# Swapping residues in a nanobody against a Pseudomonas DUF3077 protein

The target is a DUF3077 domain-containing protein from Pseudomonas, possibly just one domain of it: MGNEIPADHGQLGWTVGACTFMEGATKGTRLFRVEPGNCANHAMEQASVLLDSARRASFIGVMDNEPVLVWASHYLSDMAKALMDDAHMGILKKV

The starting binder is a nanobody (VHH) of 113 residues: QVQLQESGGGLVQAGGSLRLSCAASGNTSSINIIGWYRQAPGKEREFVAAINRSGNTDYADSVKGRFTISRDNAKNTVYLQMNSLKPEDTAVYYCASKLRKYWGQGTQVTVSS

Predicted complex (target, then binder):
């Protein structure tokens, strides 16, 4: 007899591809875009992972006086913000 | 608490343009994504457009290329520029924030031909 918790995920929405990150060479341009069509729950889980990495990088960067890690935190949080907002827009699109 | 106030609706002929405003007041510092929705008589409310604080935008397929959402963070105001209006765009337009917890009272847009 299985003791597994049943997997039951209602799909809240999908990423929409509206959000971009990482500054391009020309003002107002970006290098990356969130790919549309990804499950919003998965996107939010990945955003959480990115934020955990950013949190740790910023702490080490400050404590060890390593500016490159502070920059890494900035890039990771930029990416996590775009992913979270893009997933959120997908949820809001479902009326 | 957040309060949203729509304005800019009216009567316009097909092919014309209107600009809607959604002014936010109250505890606006936590507002990230604001969306525009519309509801025609006898129809379900539908998504029109959304914008986040960074200026990223998304649109319903039915309005892409004709409508532009923008925001002025200093004024806590979001705009919906509606060009090339069609009779099918006739509806009450609402703005909403915070996972659609806060809604405005709506502004009527009527497109005649």
């Amino acid at each position: 007899m299985g003791n597994e918790i049943p997997a039951d995920h209602g799909q809240l929405g999908w990423t929409v591809g509206a959000c971009t990150f990482m500054e391009g060479a020309t003002k107002g341009t970006r290098l990356f875009r969130v790919e549309p069509g990804n499950c919003a729950n998965h996107a939010m889980e990945q955003a959480s992972v990115l934020l955990d990495s950013a949190r740790r990088a910023s702490f080490i960067g400050v404590m060890d006086n390593e500016p490159v890690l502070v920059w890494a935190s900035h890039y990771l949080s930029d990416m996590a913000k775009a992913l979270m907002d893009d997933a959120h827009m997908g949820i809001l699109k479902k009326v | 608490q957040v309060q949203l106030q729509e304005s800019g609706g009216g009567l316009v002929q097909a092919g014309g343009s209107l600009r809607l405003s959604c002014a936010a007041s109250g505890n606006t510092s936590s507002i990230n994504i604001i969306g525009w929705y519309r509801q025609a008589p006898g129809k379900e409310r539908e998504f029109v457009a959304a914008i986040n604080r960074s200026g990223n935008t998304d649109y319903a397929d039915s309005v892409k290329g004709r409508f532009t959402i923008s925001r002025d963070n200093a004024k806590n105001t979001v705009y919906l520029q509606m060009n090339s209006l069609k009779p099918e765009d006739t509806a009450v337009y609402y703005c909403a924030s915070k996972l659609r917890k806060y809604w405005g009272q709506g502004t009527q847009v009527t497109v005649s031909s």

Numbering runs sequentially along each chain, with no antibody scheme. The site combines a helical stretch of the target, including K81, D85, H88, M89, L92 and K93, with loop residues V16, A18, C19, K94 and V95. All three binder CDRs reach it, as do framework residues Y37, R45 and F47.

Every structure and effect here comes from computational prediction, and none is measured. Each round swaps binder residues in the template, meaning the best design so far.

## Round 1: D58→G

D58, in CDR2, lies against target V16 and forms a salt bridge with target K93. Relative to the template, glycine makes the predicted interaction far weaker. The model cannot place this binder with confidence, so there are no new contacts to read. Removing the side chain plausibly costs packing and loosens the backbone. The template stays.

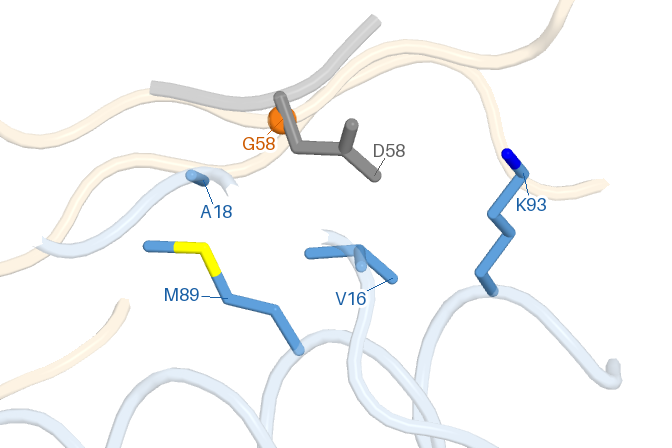
D58→G near target V16, A18, M89 and K93, with the old side chain gray, the new one orange and target residues blue. The close-ups each come from a single predicted structure, whose polar contacts are dashed; the text counts only contacts that most of the models share.

## Round 2: Y59→Q

Y59, in CDR2, hydrogen-bonds to target K93 through its backbone. With glutamine, predicted binding is about flat, and the swap is not kept. Q59 only grazes K93, which suggests that neither the bond nor the ring matters much.

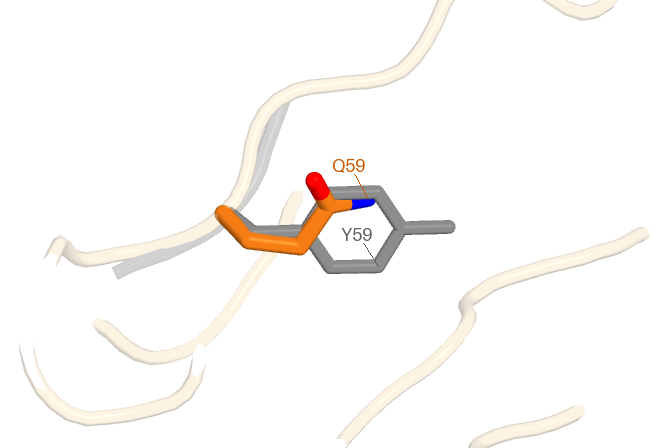
Y59→Q, with no target residue near enough to draw.

## Round 3: I33→L

I33, in CDR1, rests against target D85, H88 and L92. The affinity predicted with leucine trails the template's by a wide margin, and no reliable pose emerges. Leucine is just as large but branches farther from the backbone, so shape probably matters here. Isoleucine stays.

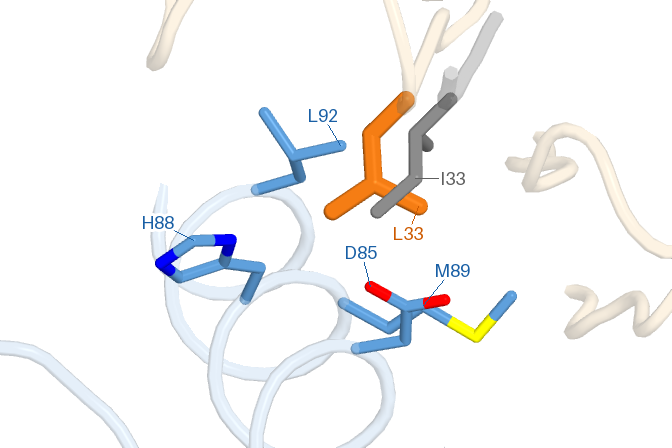
I33→L beside target D85, H88, M89 and L92.

## Round 4: R100→Q

R100, in CDR3, leans on target L92 and hydrogen-bonds to the backbone of target K94. Glutamine leaves the modelled interaction about as strong as before and is not adopted. Q100 makes no lasting contact, and binder Y59 loses its bond to target K93. These contacts appear dispensable.

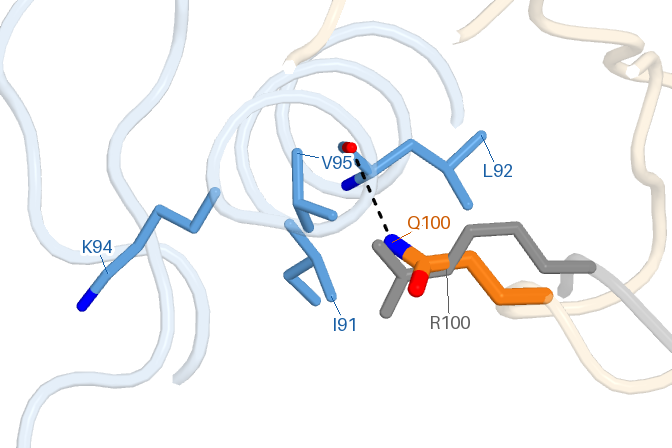
R100→Q beside target I91, L92, K94 and V95.

## Round 5: N32→K

N32, in CDR1, hydrogen-bonds to target D85. Lysine sends predicted binding sharply down, leaving the pose uncertain and the template unchanged. Although lysine could pair with D85, it may be too long for the space or be repelled by nearby target K81.

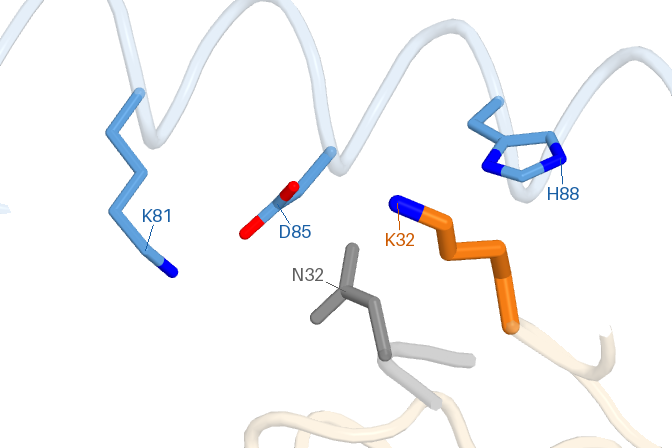
N32→K beside target K81, D85 and H88.

## Round 6: A50→G and N56→T

In CDR2, A50 just brushes target M89, while N56 sits against target A18 and C19. The pair's expected affinity falls far short of the template's, and both swaps are dropped. No trustworthy pose remains. Glycine's flexibility or threonine's branching could disturb CDR2, but their effects cannot be separated.

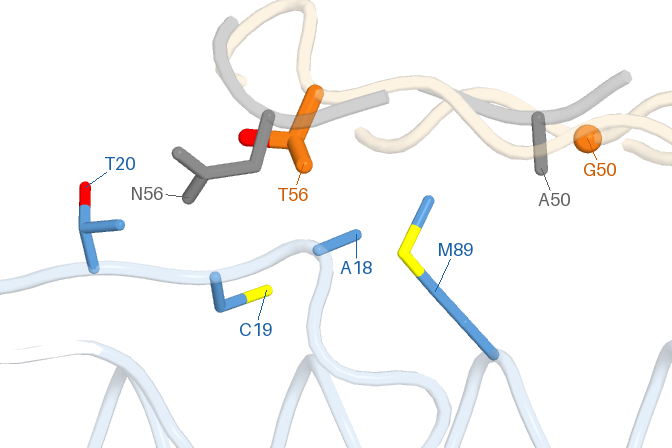
A50→G and N56→T near target A18, C19, T20 and M89.

## Round 7: S54→E

S54, in CDR2, makes only glancing contact with target K81. Glutamate makes the predicted interaction stronger, and this design becomes the template. E54 forms a salt bridge with K81, which likely outweighs the cost of approaching the like charge of target D85.

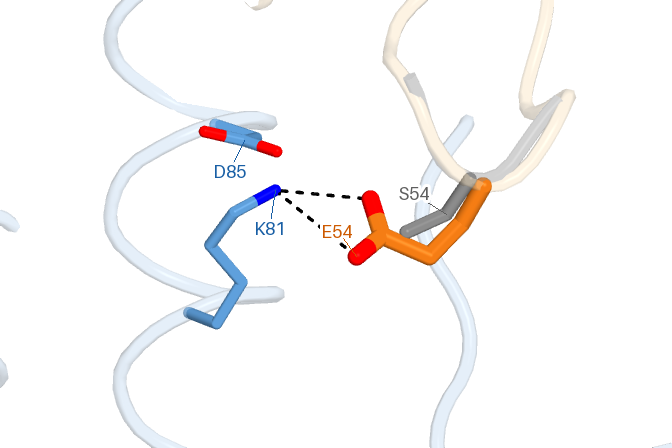
S54→E beside target K81 and D85.

## Round 8: I33→A

Binder I33 now contacts target D85, H88, M89 and L92. With alanine, predicted binding is down, so isoleucine stays. A33 hardly reaches H88 and L92. Binder F47, L99 and R100 gain contacts at target I91 or L92, but L99 leaves H88, and binder N32 and N52 lose hydrogen bonds to target K81 and D85, respectively. Isoleucine's fit seems to hold its neighbours in place.

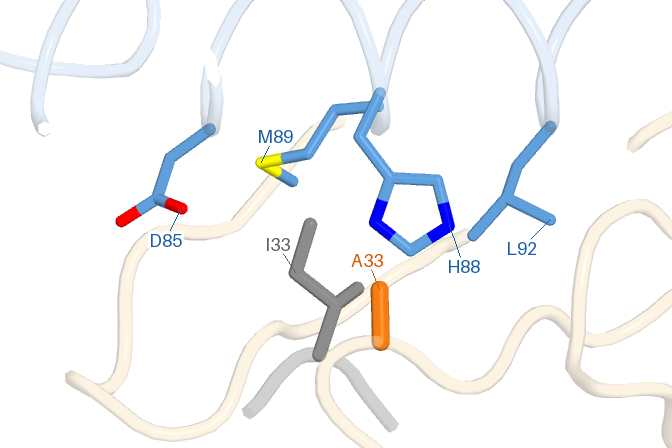
I33→A beside target D85, H88, M89 and L92.

## Round 9: A50→L

Binder A50 still only skims target M89. The affinity computed with leucine roughly equals the template's, and the swap is set aside. L50 nestles against target M89, L92 and K93, while binder Y59 loses its bond to K93. There is evidently room for a larger side chain, but extra contact alone does not ensure a gain.

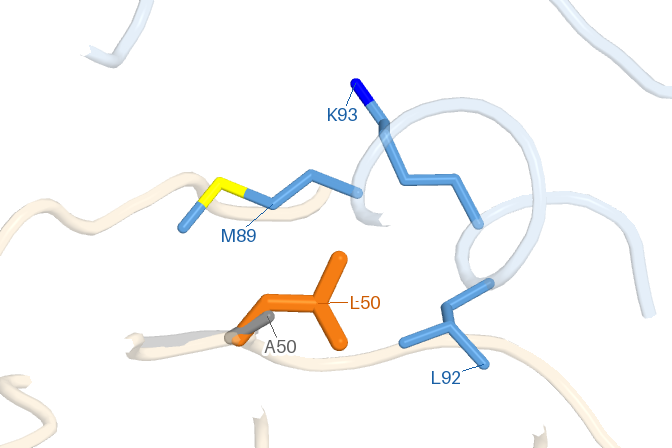
A50→L beside target M89, L92 and K93.

## Round 10: N32→S

In this template, binder N32 hydrogen-bonds to both target K81 and D85. Serine weakens the predicted interaction and is discarded. S32 is almost out of reach of either partner. With the lysine result, this suggests that asparagine suits the spot through its length and its amide, which can both donate and accept hydrogen bonds.

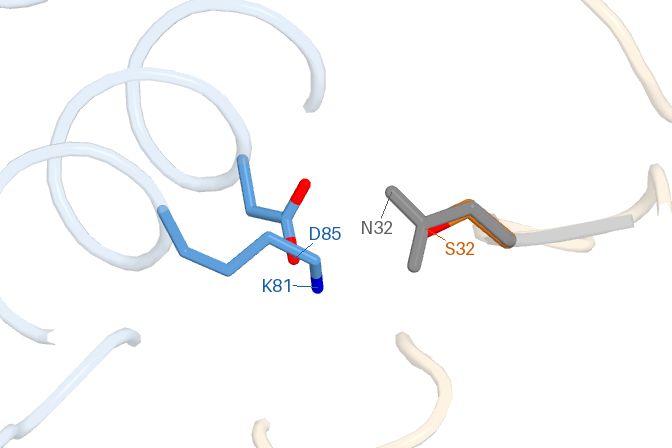
N32→S beside target K81 and D85.

## Round 11: A50→M and R53→N

Binder A50 lightly touches target M89, and R53, also in CDR2, has no persistent target contact. With both swaps, predicted binding is up, and the pair enters the template.

M50 lies against target M89, L92 and K93, and N53 hydrogen-bonds to target K81. Binder E54 trades its K81 salt bridge for one with target R30 and now sits near target D78 instead of D85. Binder L99 gains contact with L92, while binder I33 leaves D85. Flexible hydrophobic packing and a new hydrogen bond could both help, but this round cannot divide the credit.

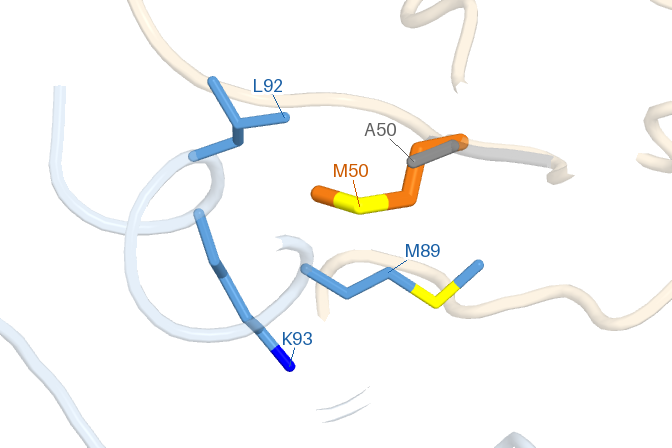
A50→M beside target M89, L92 and K93.

## Round 12: Y59→H

Binder Y59 is now only marginally in contact with target K93. Histidine's predicted affinity about matches the template's, so tyrosine remains. H59 is equally peripheral, supporting the idea that this side chain contributes little.

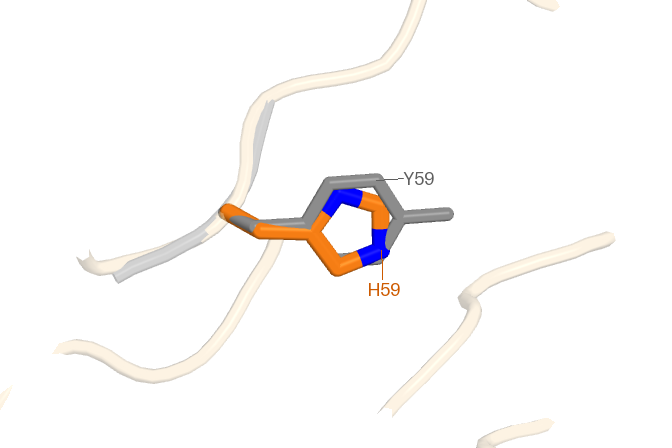
Y59→H, with no target residue in drawing range.

## Round 13: N56→P

Binder N56 rests on target A18 and C19. Proline makes the modelled interaction much weaker and is not carried forward. P56 touches the same residues, but its neighbours shift. Binder N52 leaves target M89, binder N53 loses its bond to target K81, and binder E54 switches from target R30 back to K81. Binder I33 picks up M89. Proline's rigid backbone probably distorts CDR2.

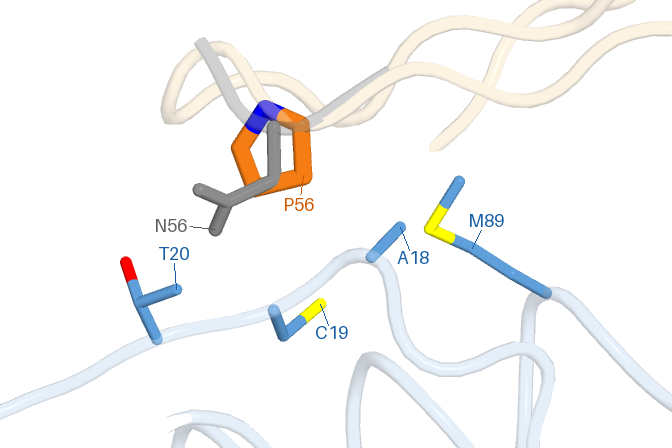
N56→P near target A18, C19, T20 and M89.

## Round 14: M50→F and N56→V

Binder M50 contacts target M89, L92 and K93, and binder N56 contacts target A18 and C19. Together the swaps bring predicted binding steeply down, and the template stands.

F50 keeps methionine's partners, V56 adds M89 to asparagine's, and binder E54 moves away from target R30 and D78. These contacts do not readily explain so large a drop. A rigid ring may fit poorly at 50, or valine may disturb the loop, but neither swap is isolated.

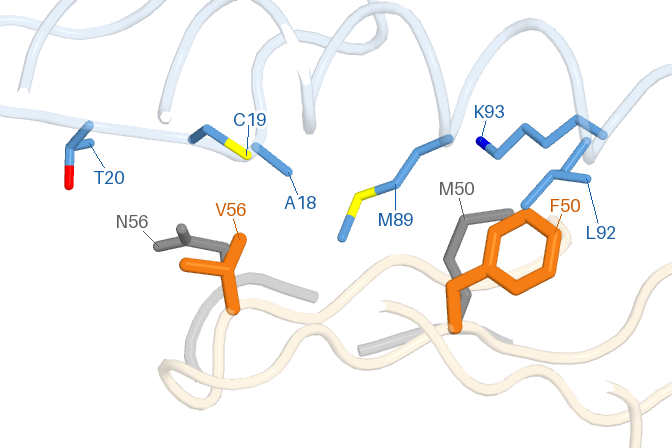
M50→F and N56→V near target A18, C19, T20, M89, L92 and K93.

## Round 15: M50→A

This swap trims binder M50, which meets target M89, L92 and K93, while retaining binder N53. The predicted affinity trails the template's, so methionine stays. A50 has no stable target contact, although binder Y59 regains its backbone bond to K93. Methionine therefore contributes in its own right here. Since leucine earlier reached the same residues without a gain, the flexible, unbranched chain may be what fits.

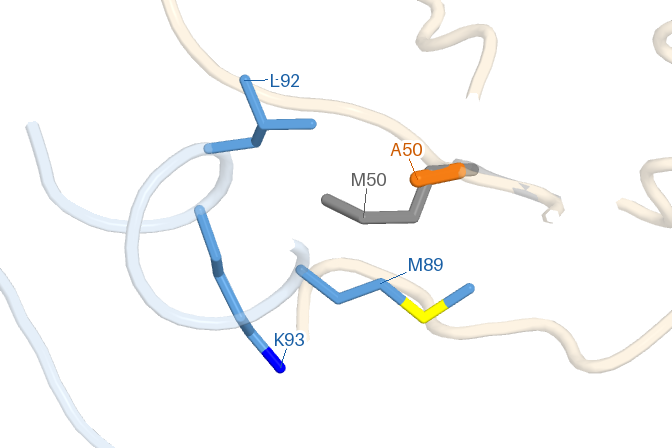
M50→A beside target M89, L92 and K93.

## Round 16: D58→L

Binder D58 still adjoins target V16 and pairs with the charge of target K93. Leucine makes the predicted interaction neither clearly stronger nor weaker, and aspartate is retained. L58 contacts target V16, M89 and K93. Hydrophobic packing can apparently replace the salt bridge, whereas glycine offered neither.

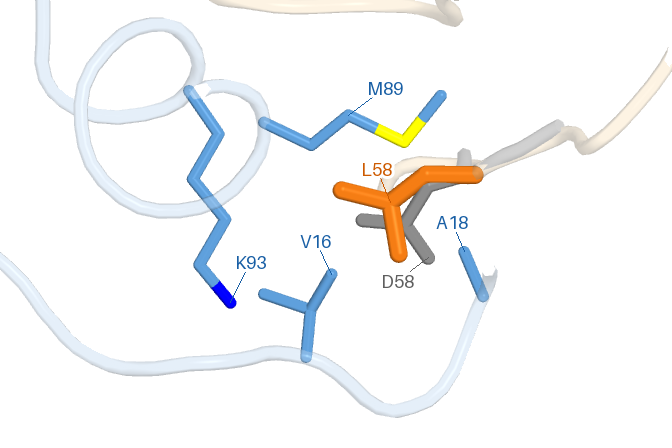
D58→L beside target V16, A18, M89 and K93.

## Round 17: K98→N

K98, in CDR3, has no consistent contact with the target. With asparagine, predicted binding is up, and the swap joins the template. N98 makes no steady contact either, but binder Y59 recovers its backbone bond to target K93 and binder L99 settles against target H88. The effect looks indirect, perhaps through CDR3 shape or reduced positive charge, and the contacts leave the cause open.

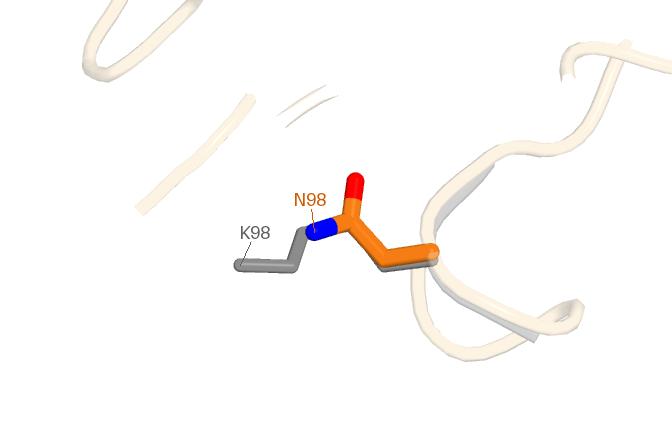
K98→N, with no target residue close enough to show.

## The final design

The best design carries A50→M, R53→N, S54→E and K98→N: QVQLQESGGGLVQAGGSLRLSCAASGNTSSINIIGWYRQAPGKEREFVAMINNEGNTDYADSVKGRFTISRDNAKNTVYLQMNSLKPEDTAVYYCASNLRKYWGQGTQVTVSS

It is predicted to bind far better than the starting nanobody, and its modelled interface is confident. In this model, binder M50 keeps only its contact with target M89, and binder E54 lies near target D78 without a salt bridge, so individual contacts deserve some caution.

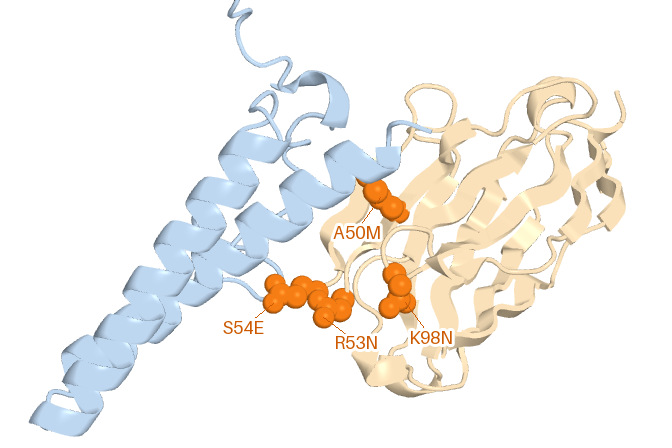
The final complex, with the target pale blue, the binder pale orange and side chains that differ from the start as orange spheres.

## What this target wants from a binder

The predictions favor closely fitted hydrophobic side chains against target H88, M89 and L92. On the binder, that means isoleucine at 33 and methionine at 50, with L99 alongside. Shape counts: both leucine and alanine fare worse at 33, and leucine brings no gain at 50.

Around target K81 and D85, the models favor neutral amides, supplied by binder N32, N52 and N53, although only position 32 is directly compared with alternatives on its own. Glutamate is preferred to serine at binder 54, though its partner varies. Binder 58 appears to need a side chain that reaches target V16 and K93, and either aspartate or leucine serves.

Asparagine is the safest predicted choice at binder 56, against target A18 and C19. Proline there fares badly, as do the paired swaps containing threonine or valine. Binder 59 and 100 tolerate the replacements tried, and asparagine is favored over lysine at 98. Framework Y37 and F47 contact target L92, K93 and V95 between them but remain untested.

The predictions argue against lengthening or shortening binder N32, reshaping I33, stripping 58 to glycine, or adding bulk merely to collect contacts.